A glutamate on one of the target's loops stood out at this site, with both helices of the starting binder reaching toward it. The target was a TDG/mug DNA glycosylase family protein from Eubacteriales, and the binder was a 67-residue minibinder. All structures and binding effects described here came from computation rather than measurement.

Target: MYSSKSESNKPLPDIIKEDLDVLFIGYNPGLKSAQEGHHYAGKSNRFWKLLYDAGLTPRKLHPYEDRELLHYGYGSTNIIDRETKSAAELTDEEYEVGREKLKGLLRKYHPKIACYVGIGVYQRFAKKKEIKPGLQSNSIVEGVLDYVCSSSSGLNRIPIDEQINCFKGVLELLKNLK

Starting binder: SEAELIRINIELHQAIQQVQRALRKNADTLSPGERRQLEQRLRELRAQYAELVAAVEEAEREERRRQ

In silico complex, binder last:
């Protein structure tokens, strides 16, 4: 497959196309995800389980099946392209650059819902300190609804049932849009 | 209220998405008149969205004053 210039320039190519139902947006690739070329590939990452348990996918996808997200009308990207061991390594400058790139990406691809997988991702994107999970009252990019969930990292201490309920809200929002 | 702002957000985004999609998907088939009508509707929706943003900012200012 001939890769695009943007895909060849990233440690982890985006899973994206125009007019997706949901674009999931994380912090940045973990080391295993970048090494394997698959989104949310870390052993303890809850992303694939959360999608399944919330009813967003009909089965639990393996990370090597990540491009099947497009089949369901979903995609995956990150606000920052550089892979790290921990999101704590990311700098304010990287977030500012990533914020501008993400605005351009959302304008280009126009997903119905941008689902931020991490409260901190959206805090940085929106430049707001107080963020409640769920649908946001206004949107950063015109025509794109902003929905916030907690990080899928295995280090996240939020109860799994609470995370599942947040992701279930994405499915409910999609139903209201149709 | 917050619930009202959320409801308005959803409705405006649905309307904006529909107009934007029509302009993109029918770029080759829209008459100049049809295109102008869609573009005018988009401008009107953008004005309503600007009012939404202003209302959210005012609500945030009021909350800060109470703290």

That glutamate was the target's E142. Each step made substitutions in the baseline, meaning the best design so far.

The first step paired H13E with E60N. On binder helix 1, H13 had hydrogen-bonded to target S139 and packed against G143, V144 and L145, while E60 on helix 2 only grazed target K128. Next to the baseline, the variant was predicted to bind far worse. It had no reliable pose. Burying a carboxylate against that loop could have been costly, though neither substitution was tested alone.

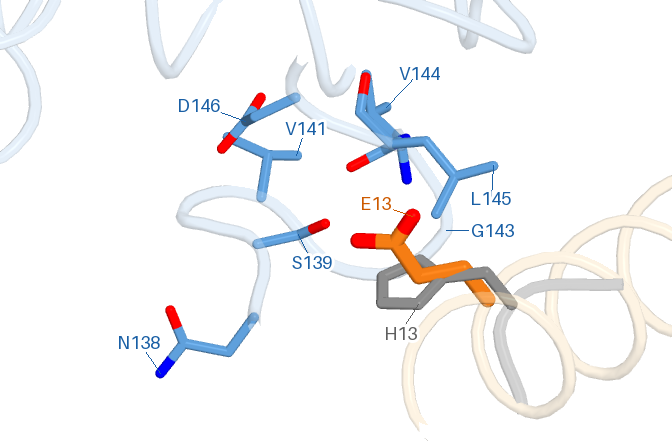
H13E laid onto the earlier design's pose near target S139, G143 and L145, with the old side chain gray, the new one orange and target residues blue. Here and below, any dashes link polar atoms that lie close in one sampled model; only those that persist from model to model count as bonds in the text.

Next came N9H and V56L. Binder N9 had hydrogen-bonded to the backbone of target Q136 and S137, and V56 rested on S137. With both in place, the binder was expected to hold the target about as before, so the baseline stayed. Both new residues packed on S137, and the lost hydrogen bonds were apparently dispensable in this pairing.

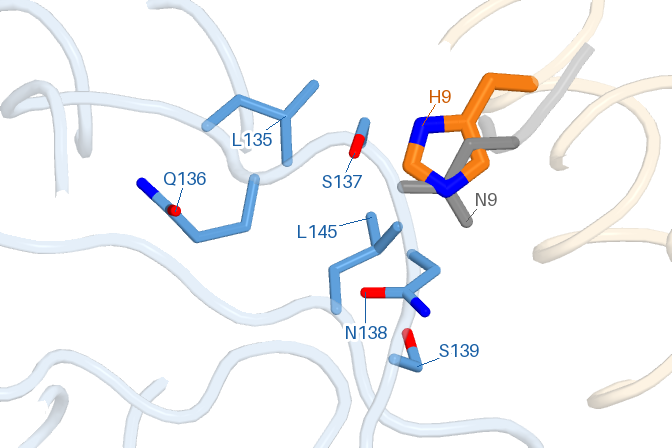
N9H beside target Q136, S137 and N138.

R24D replaced a helix 1 arginine that formed a salt bridge with target D19 and leaned on H110. The modelled complex bound far less tightly than the baseline. No dependable pose emerged, plausibly because attraction to D19 had become repulsion.

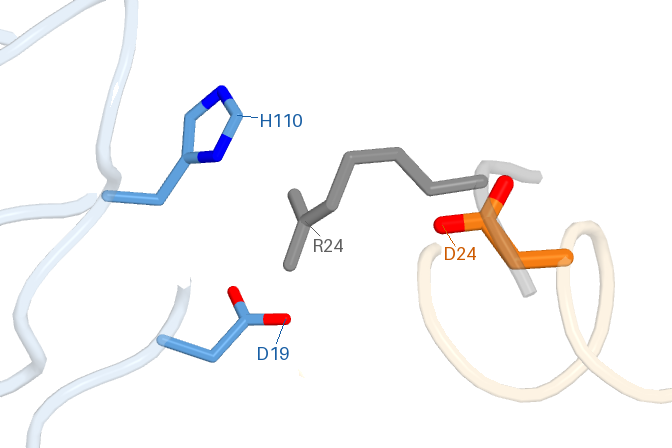
R24D with target D19 and H110.

R21Q and R46V changed two other arginines, binder R21 having paired with target D19, and R46 having packed and paired with E142. In this binder, the combination sharply reduced predicted binding. The model could not place the variant with confidence. Losing positive charge opposite both acids was a likely cause, but the shares could not be separated.

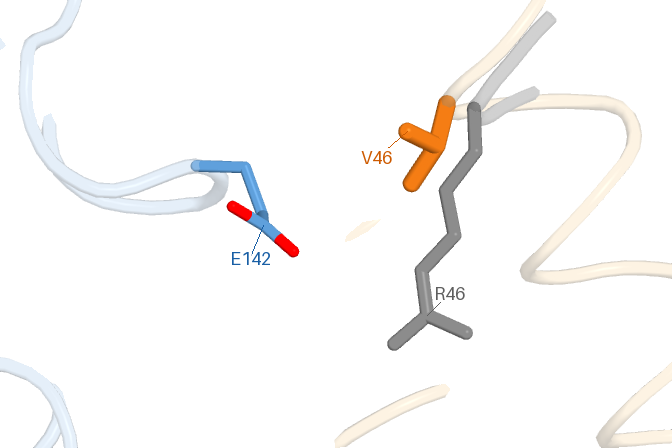
R46V opposite target E142.

Q17I replaced a helix 1 glutamine that hydrogen-bonded to the backbone of target K112 and G143. Compared with the baseline, it was predicted to bind worse. Isoleucine still packed on G143, but probably left those backbone groups without a polar partner.

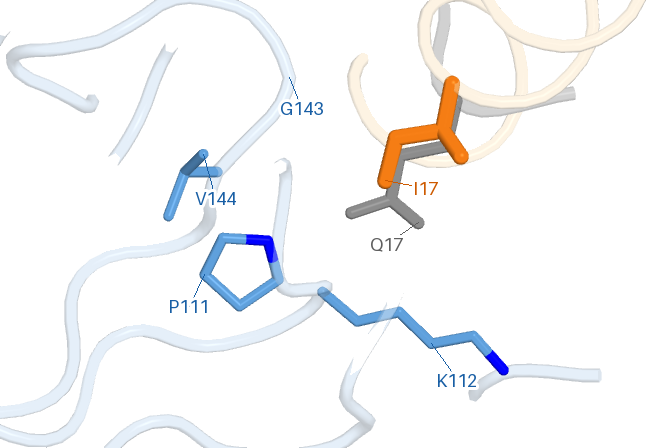
Q17I near target K112 and G143.

I16E altered the helix 1 residue lying against target E142. Once it was introduced, computed binding became far looser. There was no trustworthy pose, and the likely trouble was a nonpolar contact giving way to one carboxylate beside another.

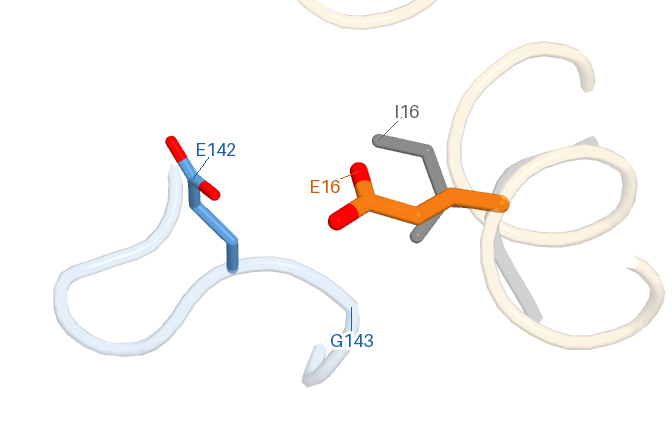
I16E next to target E142 and G143.

The following step combined I6S and H13L. Binder I6 had only brushed target L135, whereas H13 held its hydrogen bond to S139. This complex was predicted to be weaker than the baseline. Its pose was uncertain too. Leucine may have been too greasy or bulky for the loop, although serine at position 6 could also have contributed.

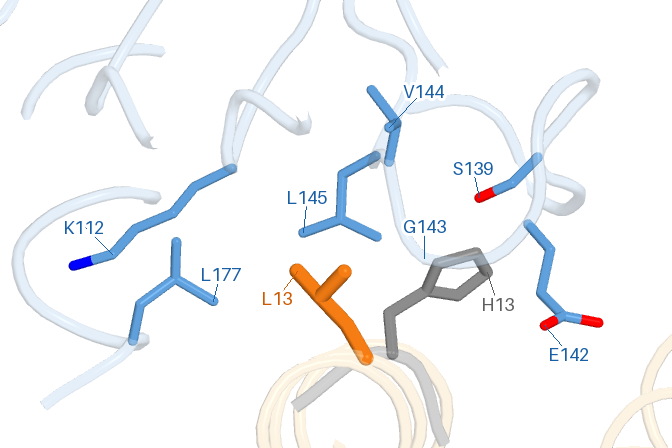
H13L among target S139, G143, V144 and L145.

I6T and E60D changed the binder's glancing contacts with target L135 and K128. Together they left predicted binding essentially unaltered, and the baseline was retained. T6 still skimmed L135 and D60 had no lasting contact, suggesting that little depended on either original side chain.

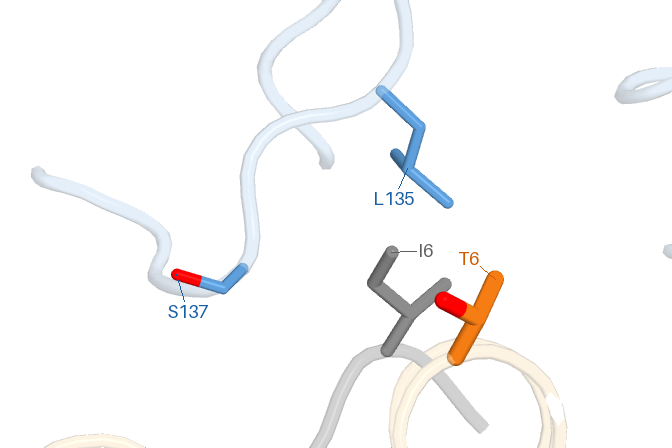
I6T near target L135 and S137.

Q14A was then tried with Q17L. Binder Q14 had hydrogen-bonded to the backbone of target N176 and packed on L177, and Q17 bonded to the K112 and G143 backbone. Against the baseline, the variant was modelled as binding worse. A14 hardly reached L177 and L17 only packed on K112, though binder I10 gained contact with N176. The result echoed Q17I, again suggesting that position 17 needed a polar group.

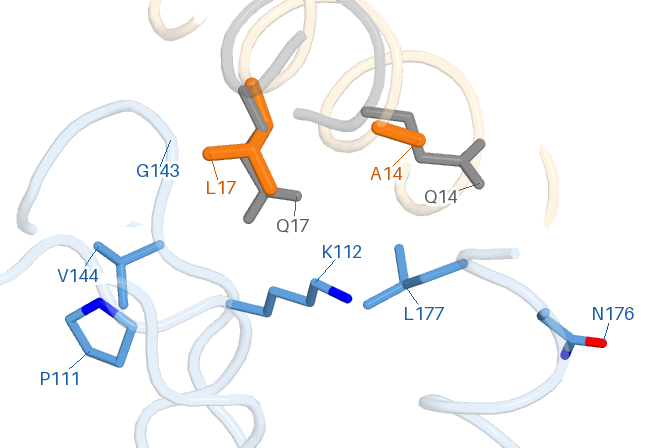
Q17L and Q14A with target K112, G143, N176 and L177.

Then came L5S and H13N. Binder L5 had no persistent target contact, and H13 sat against the stretch from S139 to L145. With these substitutions the binder was predicted to grip more tightly, and it became the baseline. N13 kept the S139 hydrogen bond and added one to the G143 backbone, while S5 grazed S137. Binder I6 settled onto L135, and Q17 now bonded to the backbone of H110, P111 and G143. A smaller neutral residue at 13 may have improved the seating, though the gain belonged to the pair.

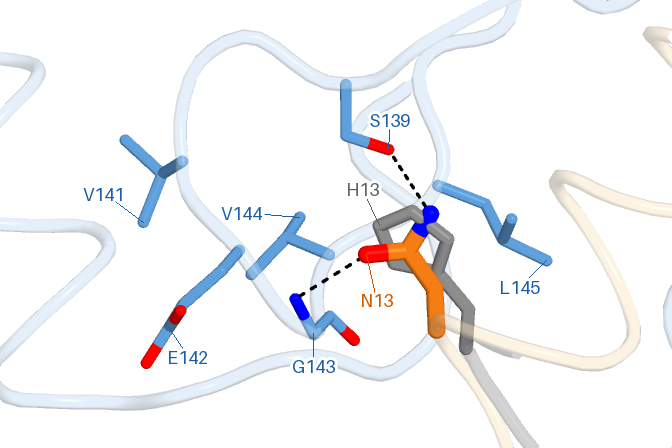
H13N with target S139, G143 and L145.

I6L and Q17N followed, changing the binder residue on target L135 and the glutamine with those backbone bonds. The computed complex was tighter than the baseline, and both were carried forward. L6 stayed on L135, and N17 kept just the G143 hydrogen bond while packing there. Binder I16 also reached G143, and Q14 bonded to the K178 backbone. The shorter amide perhaps allowed a closer approach, but its effect was not isolated.

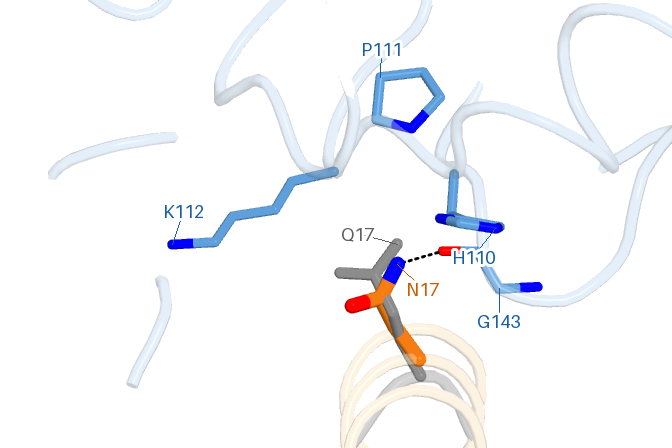
Q17N near target H110, P111, K112 and G143.

R46I tested the helix 2 salt bridge to target E142 by itself. In this binder, it reduced predicted binding. I46 made no sustained contact, binder Q20 lost its hydrogen bond to E142, and R21 ended up near the like-charged K112. The arginine's reach and charge seemed to help organize this area.

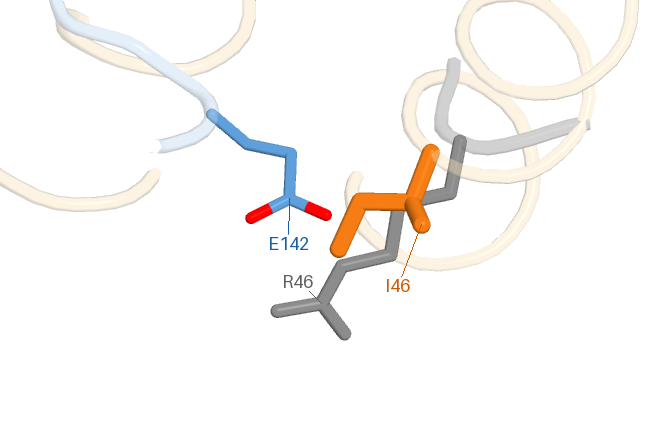
R46I opposite target E142.

The next step joined N17I with Q20R, replacing the binder's hydrogen bonds to the target G143 backbone and to E142. Relative to the baseline, the variant was expected to bind worse. R20 formed a salt bridge with E142 and I17 packed on H110 and G143, but the backbone bond disappeared, as did I16's contact with G143. The new ion pair apparently could not make up for a nonpolar residue at 17.

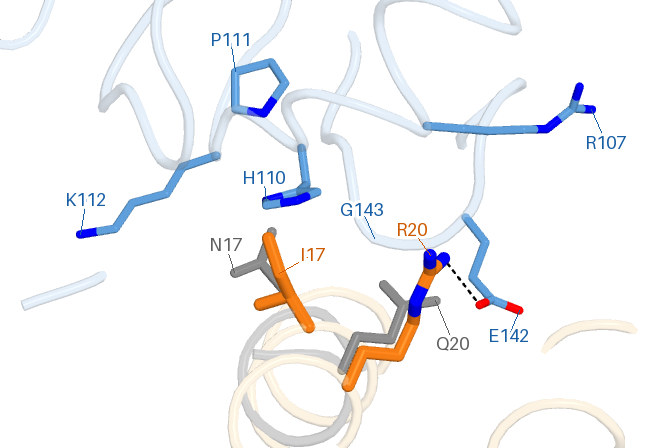
N17I and Q20R with target H110, E142 and G143.

I10T came with R24E. Binder I10 had nestled among target L135, L145 and L173, and R24 engaged D19 and H110. After these substitutions, predicted binding was much looser. No convincing pose remained. Given R24D, the charge reversal might have sufficed, leaving the cost of threonine in the leucine patch unknown.

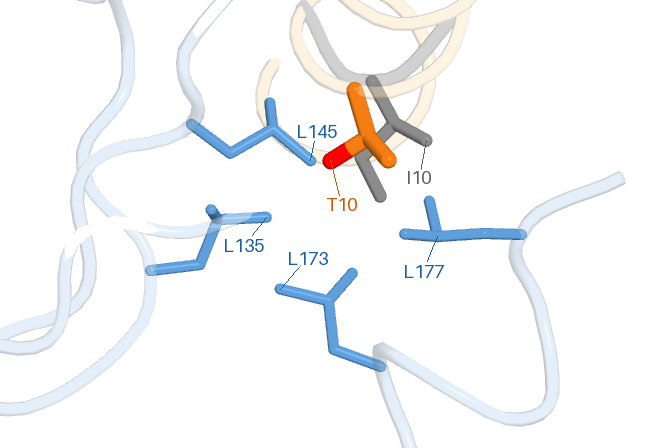
I10T laid onto the earlier design's pose among target L135, L145 and L173.

Q14A returned alongside R21S. Binder Q14 had been touching target L177 and K178, and R21 was paired with D19. The modelled complex was about as tight as the baseline, which was kept. Both small residues made only faint contact, so these interactions looked expendable, perhaps because R24 still engaged D19.

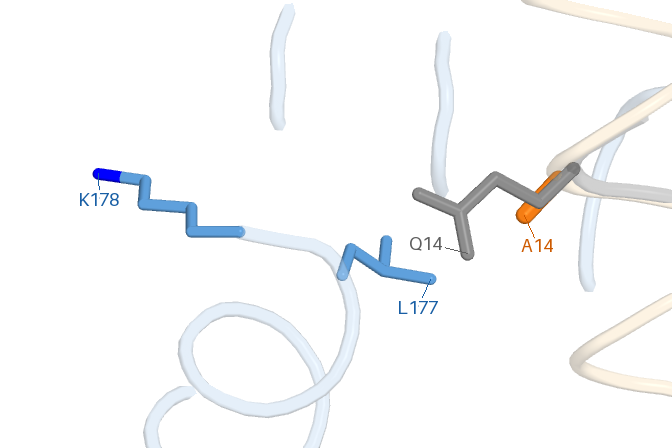
Q14A beside target L177 and K178.

N13S shortened the binder residue that hydrogen-bonded to target S139 and the G143 backbone. In this binder, it boosted predicted binding and became the baseline. S13 lost both bonds but still packed on G143 and L145. Meanwhile binder Y49 gained a hydrogen bond to S139, N9 gained one to the S137 backbone, and Q14 switched its backbone partner from K178 to L177. The small side chain probably let its neighbours settle against the target.

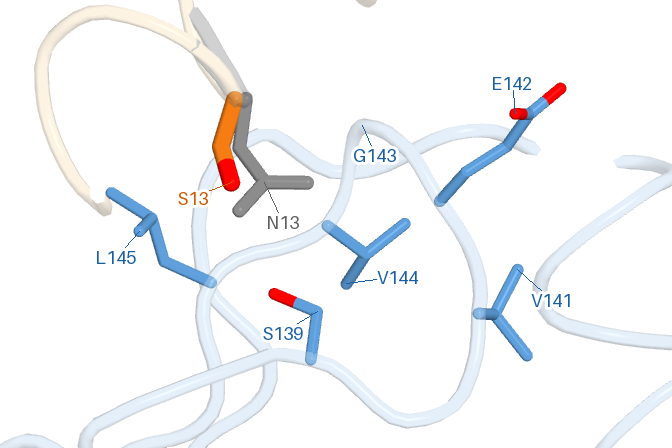
N13S with target S139, G143 and L145.

I16N changed the binder isoleucine covering target E142 and G143. Next to the baseline, it was predicted to bind far worse. N16 touched the same residues, but the Q20 bond to E142 and the new Y49 bond to S139 were lost, despite fresh contacts from N9, N17 and R21. Since a neutral amide fared badly as well as glutamate, hydrophobic packing seemed to matter here beyond charge.

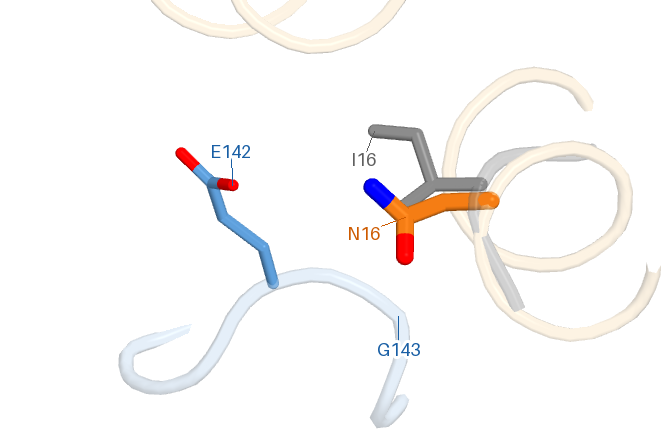
I16N against target E142 and G143.

The best design overall carried L5S, I6L, H13S and Q17N. It was predicted to bind far better than the start, with a confidently modelled interface.

Final binder: SEAESLRINIELSQAINQVQRALRKNADTLSPGERRQLEQRLRELRAQYAELVAAVEEAEREERRRQ

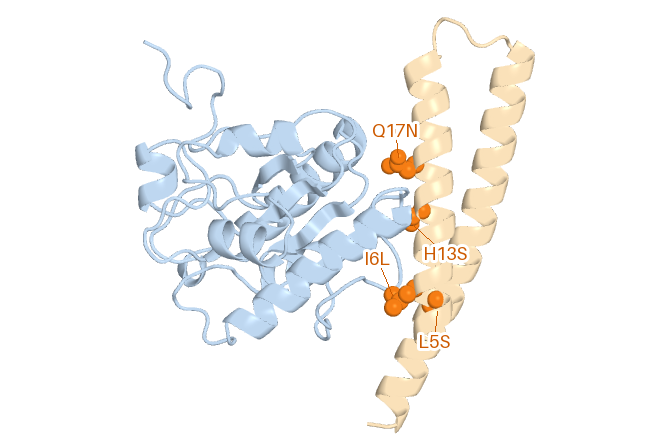
The final complex, with the target pale blue, the binder pale orange and side chains that differ from the start as orange spheres.

For this target, the predictions favored a close fit to the loop around E142 and G143. That meant a small, uncharged polar residue at binder position 13, hydrophobic isoleucine at 16, and an amide at 17 to hydrogen-bond with the G143 backbone. They also favored arginine at 46 for E142 and at 24 for D19. L6 and I10 covered the target's leucine patch, and Q20 and Y49 bonded to E142 and S139, though none of these was tested alone. Positions 9, 14, 21, 56 and 60 tolerated change in certain pairings. The choices to avoid, by these predictions, were acids at 24, polar residues at 16, aliphatic residues at 17 or 46 and, less certainly, glutamate or leucine at 13.